User: The surface this minibinder covers is made mostly of loops, with a few helix and strand residues, and it mixes glycine-rich stretches with charged and hydrophobic side chains. The target is a bacterial 3-keto-disaccharide hydrolase domain-containing protein.

Target sequence: MQFTFIRSFPLASLALVLACGPATTTEEADDSTSTATAPVAERAPSQNILTPEEEEAGWTLLFDGATTQGWRGAYRQSFPDSGWTVEDGQLIVLASDGAESHNGGDIITEKEYSNFELTFEFKLTEGANSGVKYFVTEAGDKPAGSAFGLEYQVLDDDKHPDAKMGRDGNRTVGSLYDLIPAKDKLAAPIGEWNTGRILVEGSHVEHWLNGKKVLEYERGSEEFRQLVAQSKYAAPEYNENGRFGEAPKGHILLQDHGNLVAYRDIKIREIPAS

Starting binder, 68 residues: MKVKIANQGFGPNIYFVELDEGETKEEALEELAEEFNIRVKETLVREEEVDGKRILEVDVFPEDILKK

Modelled complex:
């Protein structure tokens, strides 16, 4: 792989030299720079924003970067009073430090989805655990704050003990939790952003991490059901009707496991039924 | 046994129990139940070997966390 070496010196371009611009609207006269009205040009332009192409393709934001509109607590009618915050364009689950008062519980979308493509960015802290679940359903008599569904694992594989549990690494980042391991993955270092992607077309499902497909499966197939039977989801407490993960539609969920994790750029595109 | 708790708050608590050499699963689960005042359900216990150590994963739902 070839890398471009340093060509730019920060400051020559500071064109502050051009601060002399009174005599000449020289390089800044090129309207190309006229759009840069402030030194905020380094803003992450893709942060919580749809491109025109994404809008045309039917993408919507699940997180607007500023509010929690469209989300509520699992088994609740409103967003949790604590445990989550929105800051600097990020939807953040707060660390509980082991104290119960800081856990807010899982949050889910108010809307349910069936066929979709979901993309999201996540940033882990050391030893952190969270998750993005899909096809989440709410059984009416369970305690508020936690709900079950198929889980895209969000985990510090190096420091969190759960990474070594299960079978064949099926609890590591990007995996279908306790069912199918993510393969050939490259997670970003702790403190840096990862991009996750989930594609659901009928029974076909894919997980992607940082631009690479890391697993795929057929939801509700015999193979899928055998995996469920060999997992923790075989227990009645996780699987009351014997059809774990097979609902025709469900919510998107962000998991509160009491560790600090940040999310942003959460986008979904519904795929028309064929 | 050595115990680490991986989840607290909403949903099940998850205990990872490293067994001492010579310790049985039954001994560890009895000690865990007494120390943390919990009810252990066999369907929620998994055993793995990790780096040469025997580890039990024990999931305990809120209704199985007993009051003192």
């Amino acid at each position: 792989m070839q890398f471009t070496f340093i060509r730019s010196f920060p400051l020559a371009s500071l064109a502050l030299v051009l601060a002399c611009g009174p005599a000449t609207t020289t390089e800044e006269a090129d309207d190309s720079t006229s759009t840069a009205t402030a030194p905020v040009a380094e803003r992450a332009p893709s942060q919580n924003i749809l491109t025109p192409e994404e809008e045309e393709a039917g993408w919507t934001l699940l997180f607007d970067g500023a509010t929690t509109q469209g989300w509520r607590g699992a088994y609740r009618q409103s967003f949790p009073d604590s445990g989550w915050t929105v800051e600097d364009g990020q939807l953040i689950v707060l660390a509980s430090d082991g104290a119960e008062s800081h856990n807010g519980g899982d949050i889910i979308t108010e809307k349910e989805y069936s066929n979709f493509e979901l993309t999201f960015e996540f940033k882990l802290t050391e030893g952190a655990n969270s998750g993005v679940k899909y096809f989440v359903t709410e059984a009416g008599d369970k305690p508020a704050g936690s709900a079950f569904g198929l889980e895209y694992q969000v985990l510090d594989d190096d420091k969190h003990p759960d990474a070594k549990m299960g079978r064949d690494g099926n609890r590591t980042v990007g995996s279908l939790y306790d069912l199918i391991p993510a393969k050939d993955k490259l997670a970003a270092p702790i403190g840096e952003w990862n991009t996750g992607r989930i594609l659901v077309e009928g029974s076909h499902v894919e997980h992607w991490l940082n631009g690479k497909k890391v697993l795929e499966y057929e939801r509700g197939s015999e193979e899928f059901r055998q995996l469920v039977a060999q997992s923790k989801y075989a227990a009645p407490e996780y699987n009351e009707n014997g059809r774990f993960g097979e609902a025709p539609k469900g919510h998107i969920l962000l998991q509160d496991h009491g560790n600090l994790v940040a999310y942003r750029d959460i986008k979904i595109r519904e795929i028309p039924a064929s | 046994m050595k115990v680490k708790i991986a989840n607290q708050g909403f949903g099940p608590n998850i205990y990872f129990v490293e067994l001492d050499e010579g310790e049985t699963k039954e001994e560890a689960l009895e000690e865990l139940a007494e120390e943390f005042n919990i009810r252990v359900k066999e369907t929620l216990v998994r055993e793995e070997e990790v780096d040469g150590k025997r580890i039990l994963e024990v999931d305990v739902f809120p209704e199985d966390i007993l009051k003192k």

How do the two meet?

Model: The structures and binding outcomes here are all predictions, with no measured affinities behind them. Binder Gln8 and Phe10 lie against the target loop around Asn103. The binder's strands cover target Pro161, Asp162, Lys164 and Met165 and form salt bridges with Arg171 and Lys232. Binder Leu44 and Phe61 rest on target Glu237 and Tyr238.

User: What does K4M do to this starting design?

Model: K4M is predicted to be tolerated, with no clear gain. Neither lysine nor methionine at this position in the binder's first strand keeps a steady contact with the target. The binder repositions, bringing its Arg46 near the like charge of target Lys232. The starting sequence remains the working design.

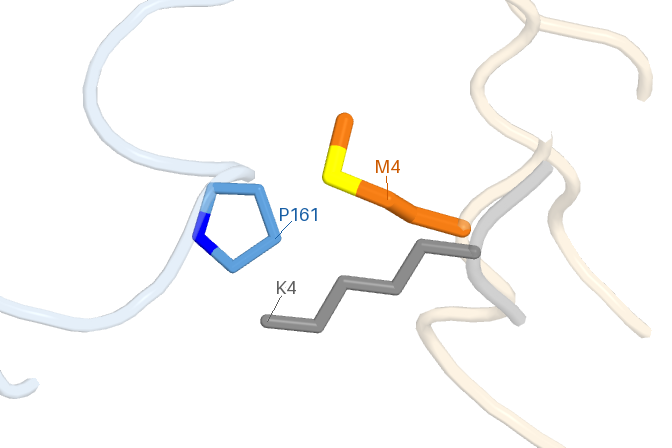
K4M is shown with target Pro161, with the old side chain in gray, the new one in orange and the target in blue. In every panel, a dashed line is a polar contact in that particular model; the text goes by what most predictions agree on, which may be fewer bonds.

User: What about E57W?

Model: E57W is computed to be strongly unfavorable. Binder Glu57, in the fourth strand, forms salt bridges with target Arg171 and Lys232, though it sits near the negative Asp162. Tryptophan lies against Asp162, Met165 and Arg171 instead, the binder moves, and its Phe16 loses contact with Asp162. The added bulk probably cannot make up for the lost charge pairing, and the change is dropped.

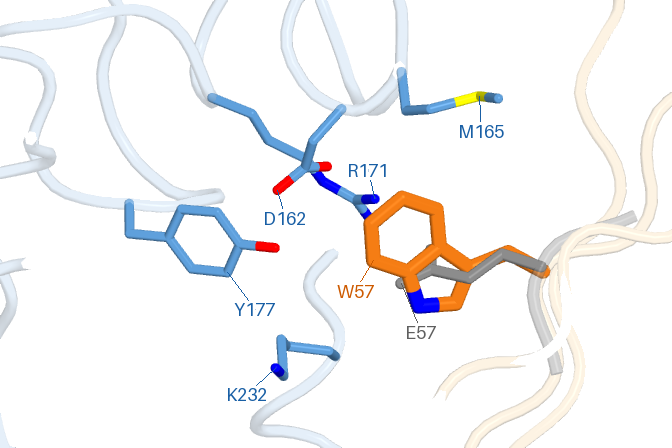
E57W is shown among target Asp162, Met165, Arg171, Tyr177 and Lys232.

User: And G9Q?

Model: The G9Q variant is predicted to bind worse and is set aside. Gly9, in a binder loop, only grazes target Asn103, whereas glutamine leans on that residue and hydrogen-bonds to its backbone. The binder also shifts, placing its Arg46 near target Lys232. That accompanies the tolerated K4M too, so the contacts do not readily explain the loss.

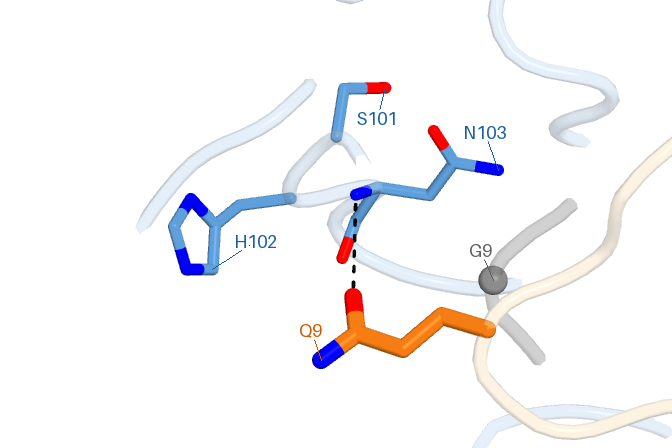
G9Q is shown with target Ser101, His102 and Asn103.

User: How do A6V, Q8S and F10G fare together?

Model: This combination is favored by the calculation and becomes the working design. In the binder's first strand, Ala6 hardly reaches target His160 and His257, while valine settles against His257. In the following loop, Ser8 gives up the backbone hydrogen bond that Gln8 makes to target Asn103. Gly10 only skims target residues 143 to 146, where Phe10 covers Asn103, Gly104, Gly105 and Gly145.

Binder Asn7 also gains a backbone hydrogen bond to target His257. Smaller side chains may let the loop seat differently, but no single change can take the credit.

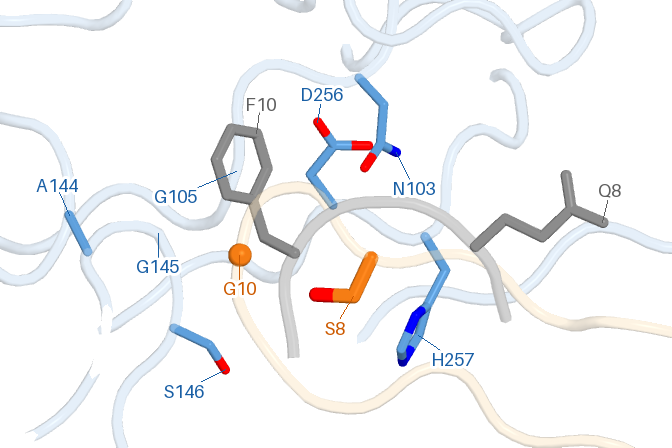
F10G and Q8S are shown with target Asn103, Gly105, Gly145, Ser146, Asp256 and His257.

User: What happens with G9S and E57D?

Model: The pair is predicted to be advantageous, and both changes join the working design. Binder Gly9 makes only glancing contacts, whereas serine hydrogen-bonds to target Asn103 and the backbone of Asp256 and sits against Gly105.

Binder Asp57 keeps the salt bridge to target Arg171, loses the one to Lys232, touches Met165 and is no longer close to Asp162. Binder Lys41 also pairs with target Glu237. New hydrogen bonds and reduced repulsion are both plausible reasons, and this variant cannot separate them.

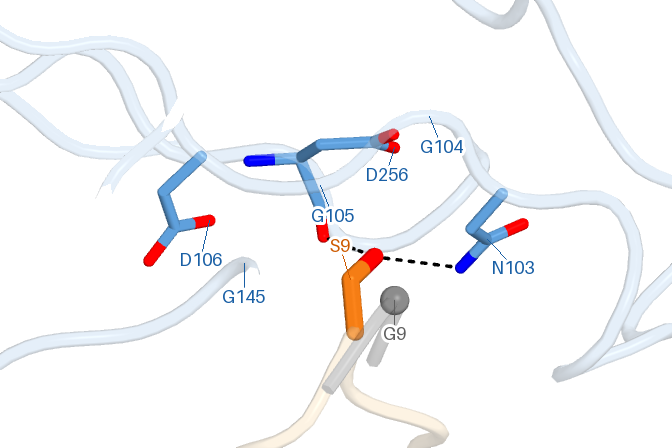
G9S is shown with target Asn103, Gly104, Gly105, Asp106, Gly145 and Asp256.

User: What is the prediction for I14W with F61M?

Model: Together they are computed to be unfavorable, so neither is kept. Ile14, in the binder's second strand, brushes target Asp162, Tyr177 and Lys232, while tryptophan presses on Asp162 and His257. Methionine at binder loop position 61 meets the same target residues as phenylalanine: Phe148, Glu237 and Tyr238.

The binder moves, and its losses include the Val6 contact with target His160 and the Asn7 backbone hydrogen bond to His257. Crowding at position 14 or the missing ring at 61 could be responsible.

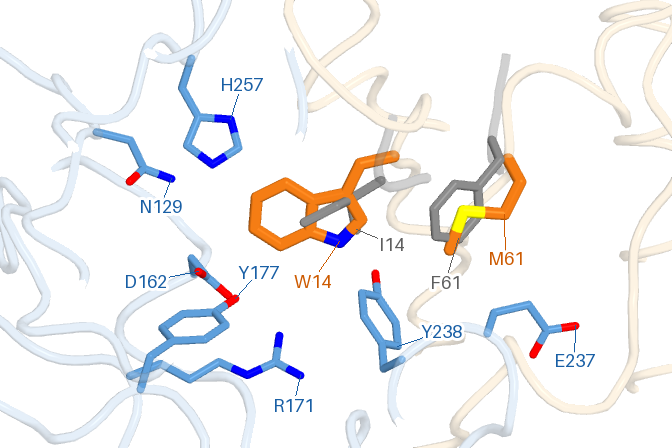
F61M and I14W are shown with target Asp162, Tyr177, Glu237, Tyr238 and His257, with the old binder superimposed on the new pose.

User: How about G10E, F16Y and D57E?

Model: This variant is predicted to bind far worse, and the working design stands. Unlike glycine, binder Glu10 forms a salt bridge with target Arg76, contacts Gly105 and Gly145, and makes a backbone hydrogen bond to Ser146. In the second strand, Tyr16 hydrogen-bonds to target Asp162 and stays on Met165, but lacks phenylalanine's contact with Pro161. Binder Glu57 still pairs with Arg171 but again approaches Asp162.

The binder shifts as well. Renewed repulsion or poorer packing may outweigh the new polar contacts.

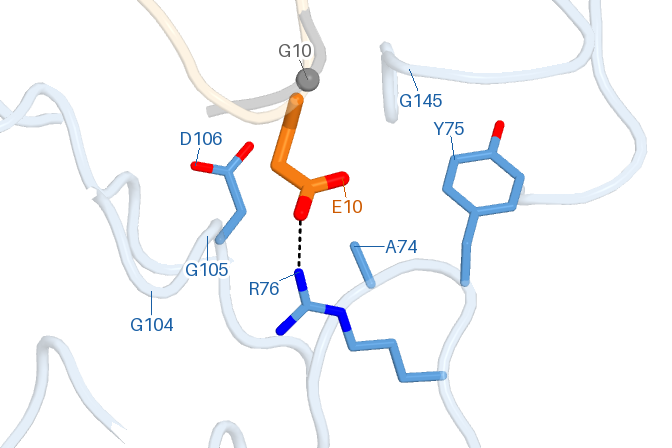
G10E is shown with target Arg76, Gly104, Gly105, Asp106 and Gly145.

User: And F61W alone?

Model: F61W is predicted to be severely damaging, so Phe61 stays. Tryptophan still meets target Phe148 and Tyr238, but trades Glu237 for Pro143 and Ser146. Binder Ser9, Pro12 and Lys41 lose their respective contacts with target Asp256, Tyr238 and Glu237, though these losses need not be the cause. The site probably suits the shape of a phenyl ring better than the larger indole.

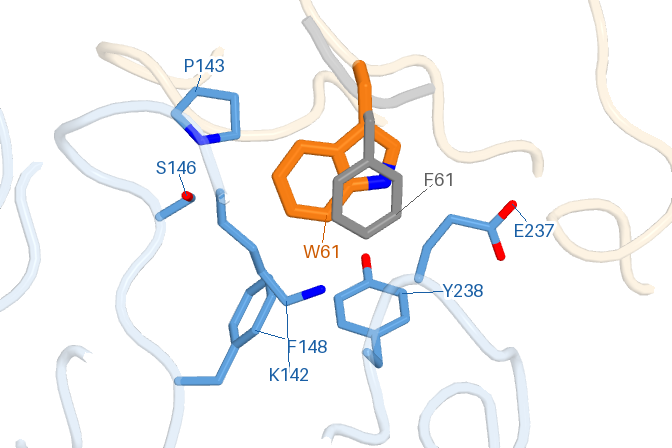
F61W is shown with target Pro143, Ser146, Phe148, Glu237 and Tyr238.

User: What do N7L and V50G do?

Model: They are heavily disfavored by the calculation and are discarded. Leucine at binder position 7 preserves the backbone hydrogen bond to target His257. In the third strand, glycine removes Val50's contact with target Lys164. The binder repositions, and its Val6, Pro12 and Glu48 come away from target His160, Tyr238 and Gly166, respectively. Glycine tends to destabilize strands, which makes V50G a suspect, but it is not tested alone.

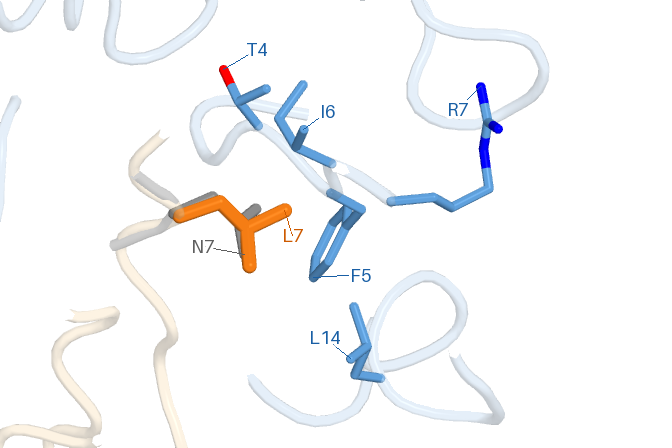
N7L is shown with target Thr4, Phe5, Ile6, Arg7 and Leu14, with the old binder superimposed on the new pose.

User: What about N7P?

Model: N7P is computed to be about neutral and is not adopted. Proline retains the backbone hydrogen bond to target His257, while binder Glu48 stops resting on target Gly166. Since proline has no amide hydrogen, the bond presumably uses the carbonyl of residue 7, which any amino acid can supply.

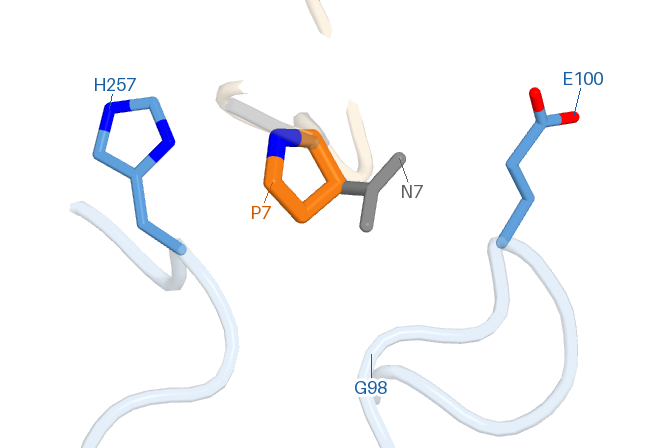
N7P is shown with target Gly98, Glu100 and His257.

User: How does F16D with V50D come out?

Model: That pair is computed to be highly unfavorable and is not carried forward. In the working design, binder Phe16 covers target Pro161, Asp162 and Met165, and Val50 meets Lys164. The variant cannot be placed reliably on the target, so its contacts are unknown. Losing hydrophobic surface and putting an acid near Asp162 are possible causes, as is aspartate's poor fit in strands.

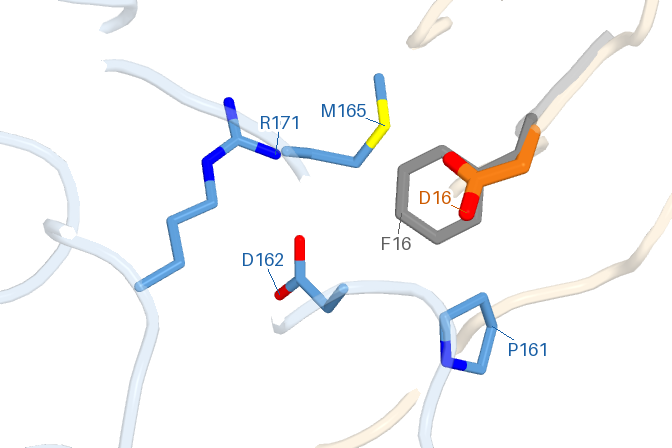
F16D is shown with target Pro161, Asp162, Met165 and Arg171, with the variant superimposed on the earlier design's pose.

User: And R46V with F61Q?

Model: With these changes the design is predicted to bind much worse, so both are dropped. Binder Arg46, in the third strand, lies against target Lys232 despite the positive charges there and on Arg171. Phe61 rests on target Phe148, Glu237 and Tyr238. No dependable arrangement emerges for the variant. Removing the phenyl ring may cost more than any relief of repulsion gains, although R46V could be harmful too.

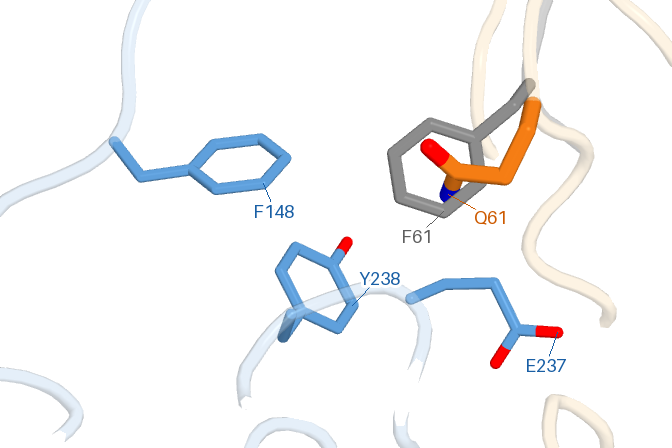
F61Q is shown with target Phe148, Glu237 and Tyr238, with the variant superimposed on the earlier design's pose.

User: What does E48M do?

Model: E48M is computed to be favorable and enters the working design. Binder Glu48, in the third strand, lies on target Met165 and Gly166 and hydrogen-bonds to the Gly166 backbone. Methionine covers the same residues without that bond, suggesting that this patch prefers a nonpolar partner, which is easier to remove from water.

The gain comes even though binder Ser9, Pro12 and Lys41 lose the same contacts as in F61W, so those appear dispensable.

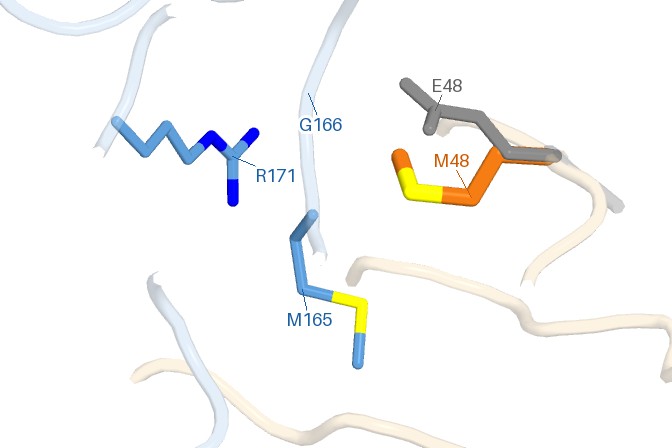
E48M is shown with target Met165, Gly166 and Arg171, with the old binder superimposed on the new pose.

User: What about N7K, S9Y and L32Y together?

Model: They are predicted to be tolerated without clear benefit, leaving the working design unchanged. Binder Lys7 keeps the backbone hydrogen bond to target His257. Tyr9 exchanges serine's hydrogen bond to the target Gly105 backbone for one to Ser96 and a main-chain bond with Asp256, and it lies along Asn103, Asp256, His257 and Gly258. Position 32, in the binder's first helix, has no lasting target contact either way, while binder Phe61 gains one with target Pro143. The contacts do not explain why these additions bring no gain.

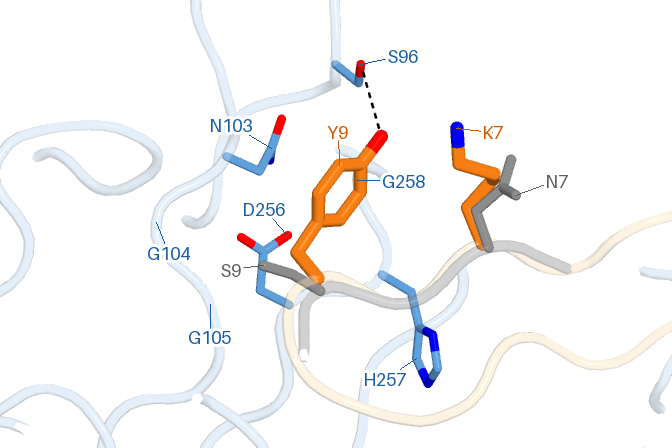
S9Y and N7K are shown with target Ser96, Asn103, Gly105, Asp256, His257 and Gly258.

User: Which design is best overall, and what does this target want from a binder?

Model: The best carries A6V, Q8S, G9S, F10G, E48M and E57D. It is predicted to bind far better than the start, with a confidently modelled interface.

Final sequence: MKVKIVNSSGGPNIYFVELDEGETKEEALEELAEEFNIRVKETLVREMEVDGKRILDVDVFPEDILKK

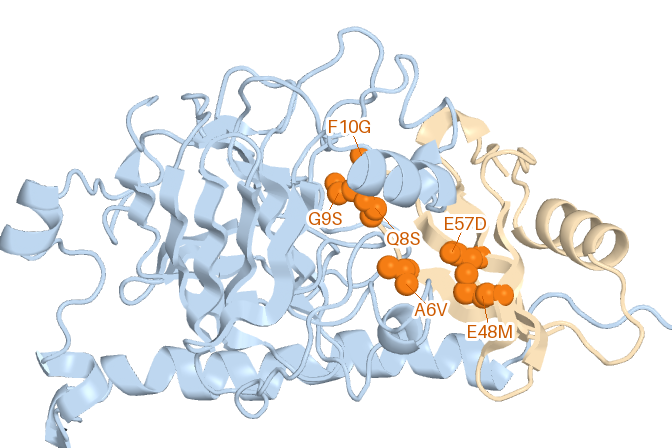
The whole final complex is shown with the target in pale blue, the binder in pale orange and the side chains that differ from the start as orange spheres.

The predictions favor hydrophobic cover over the target stretch from Pro161 to Gly166, supplied by binder Phe16, Met48, Val50 and Ile55. They also favor phenylalanine at binder position 61 against target Phe148, Glu237 and Tyr238, with Leu44 alongside. Binder Asp51, Asp57 and Asp59 pair with target Lys164, Arg171 and Lys232, respectively, and the short acid at 57 appears to avoid Asp162.

Near the binder's N terminus, the favored designs combine Val6 with small residues at 8 to 10, although tyrosine at 9 is tolerated in one combination. Position 7 bonds through its backbone and accepts proline or lysine.

The clearest changes to avoid are tryptophan at 57 or 61 and, in the starting loop, glutamine at 9. The calculation also disfavors all other variants that replace Phe16, Val50 or Phe61, though that evidence comes from combined changes.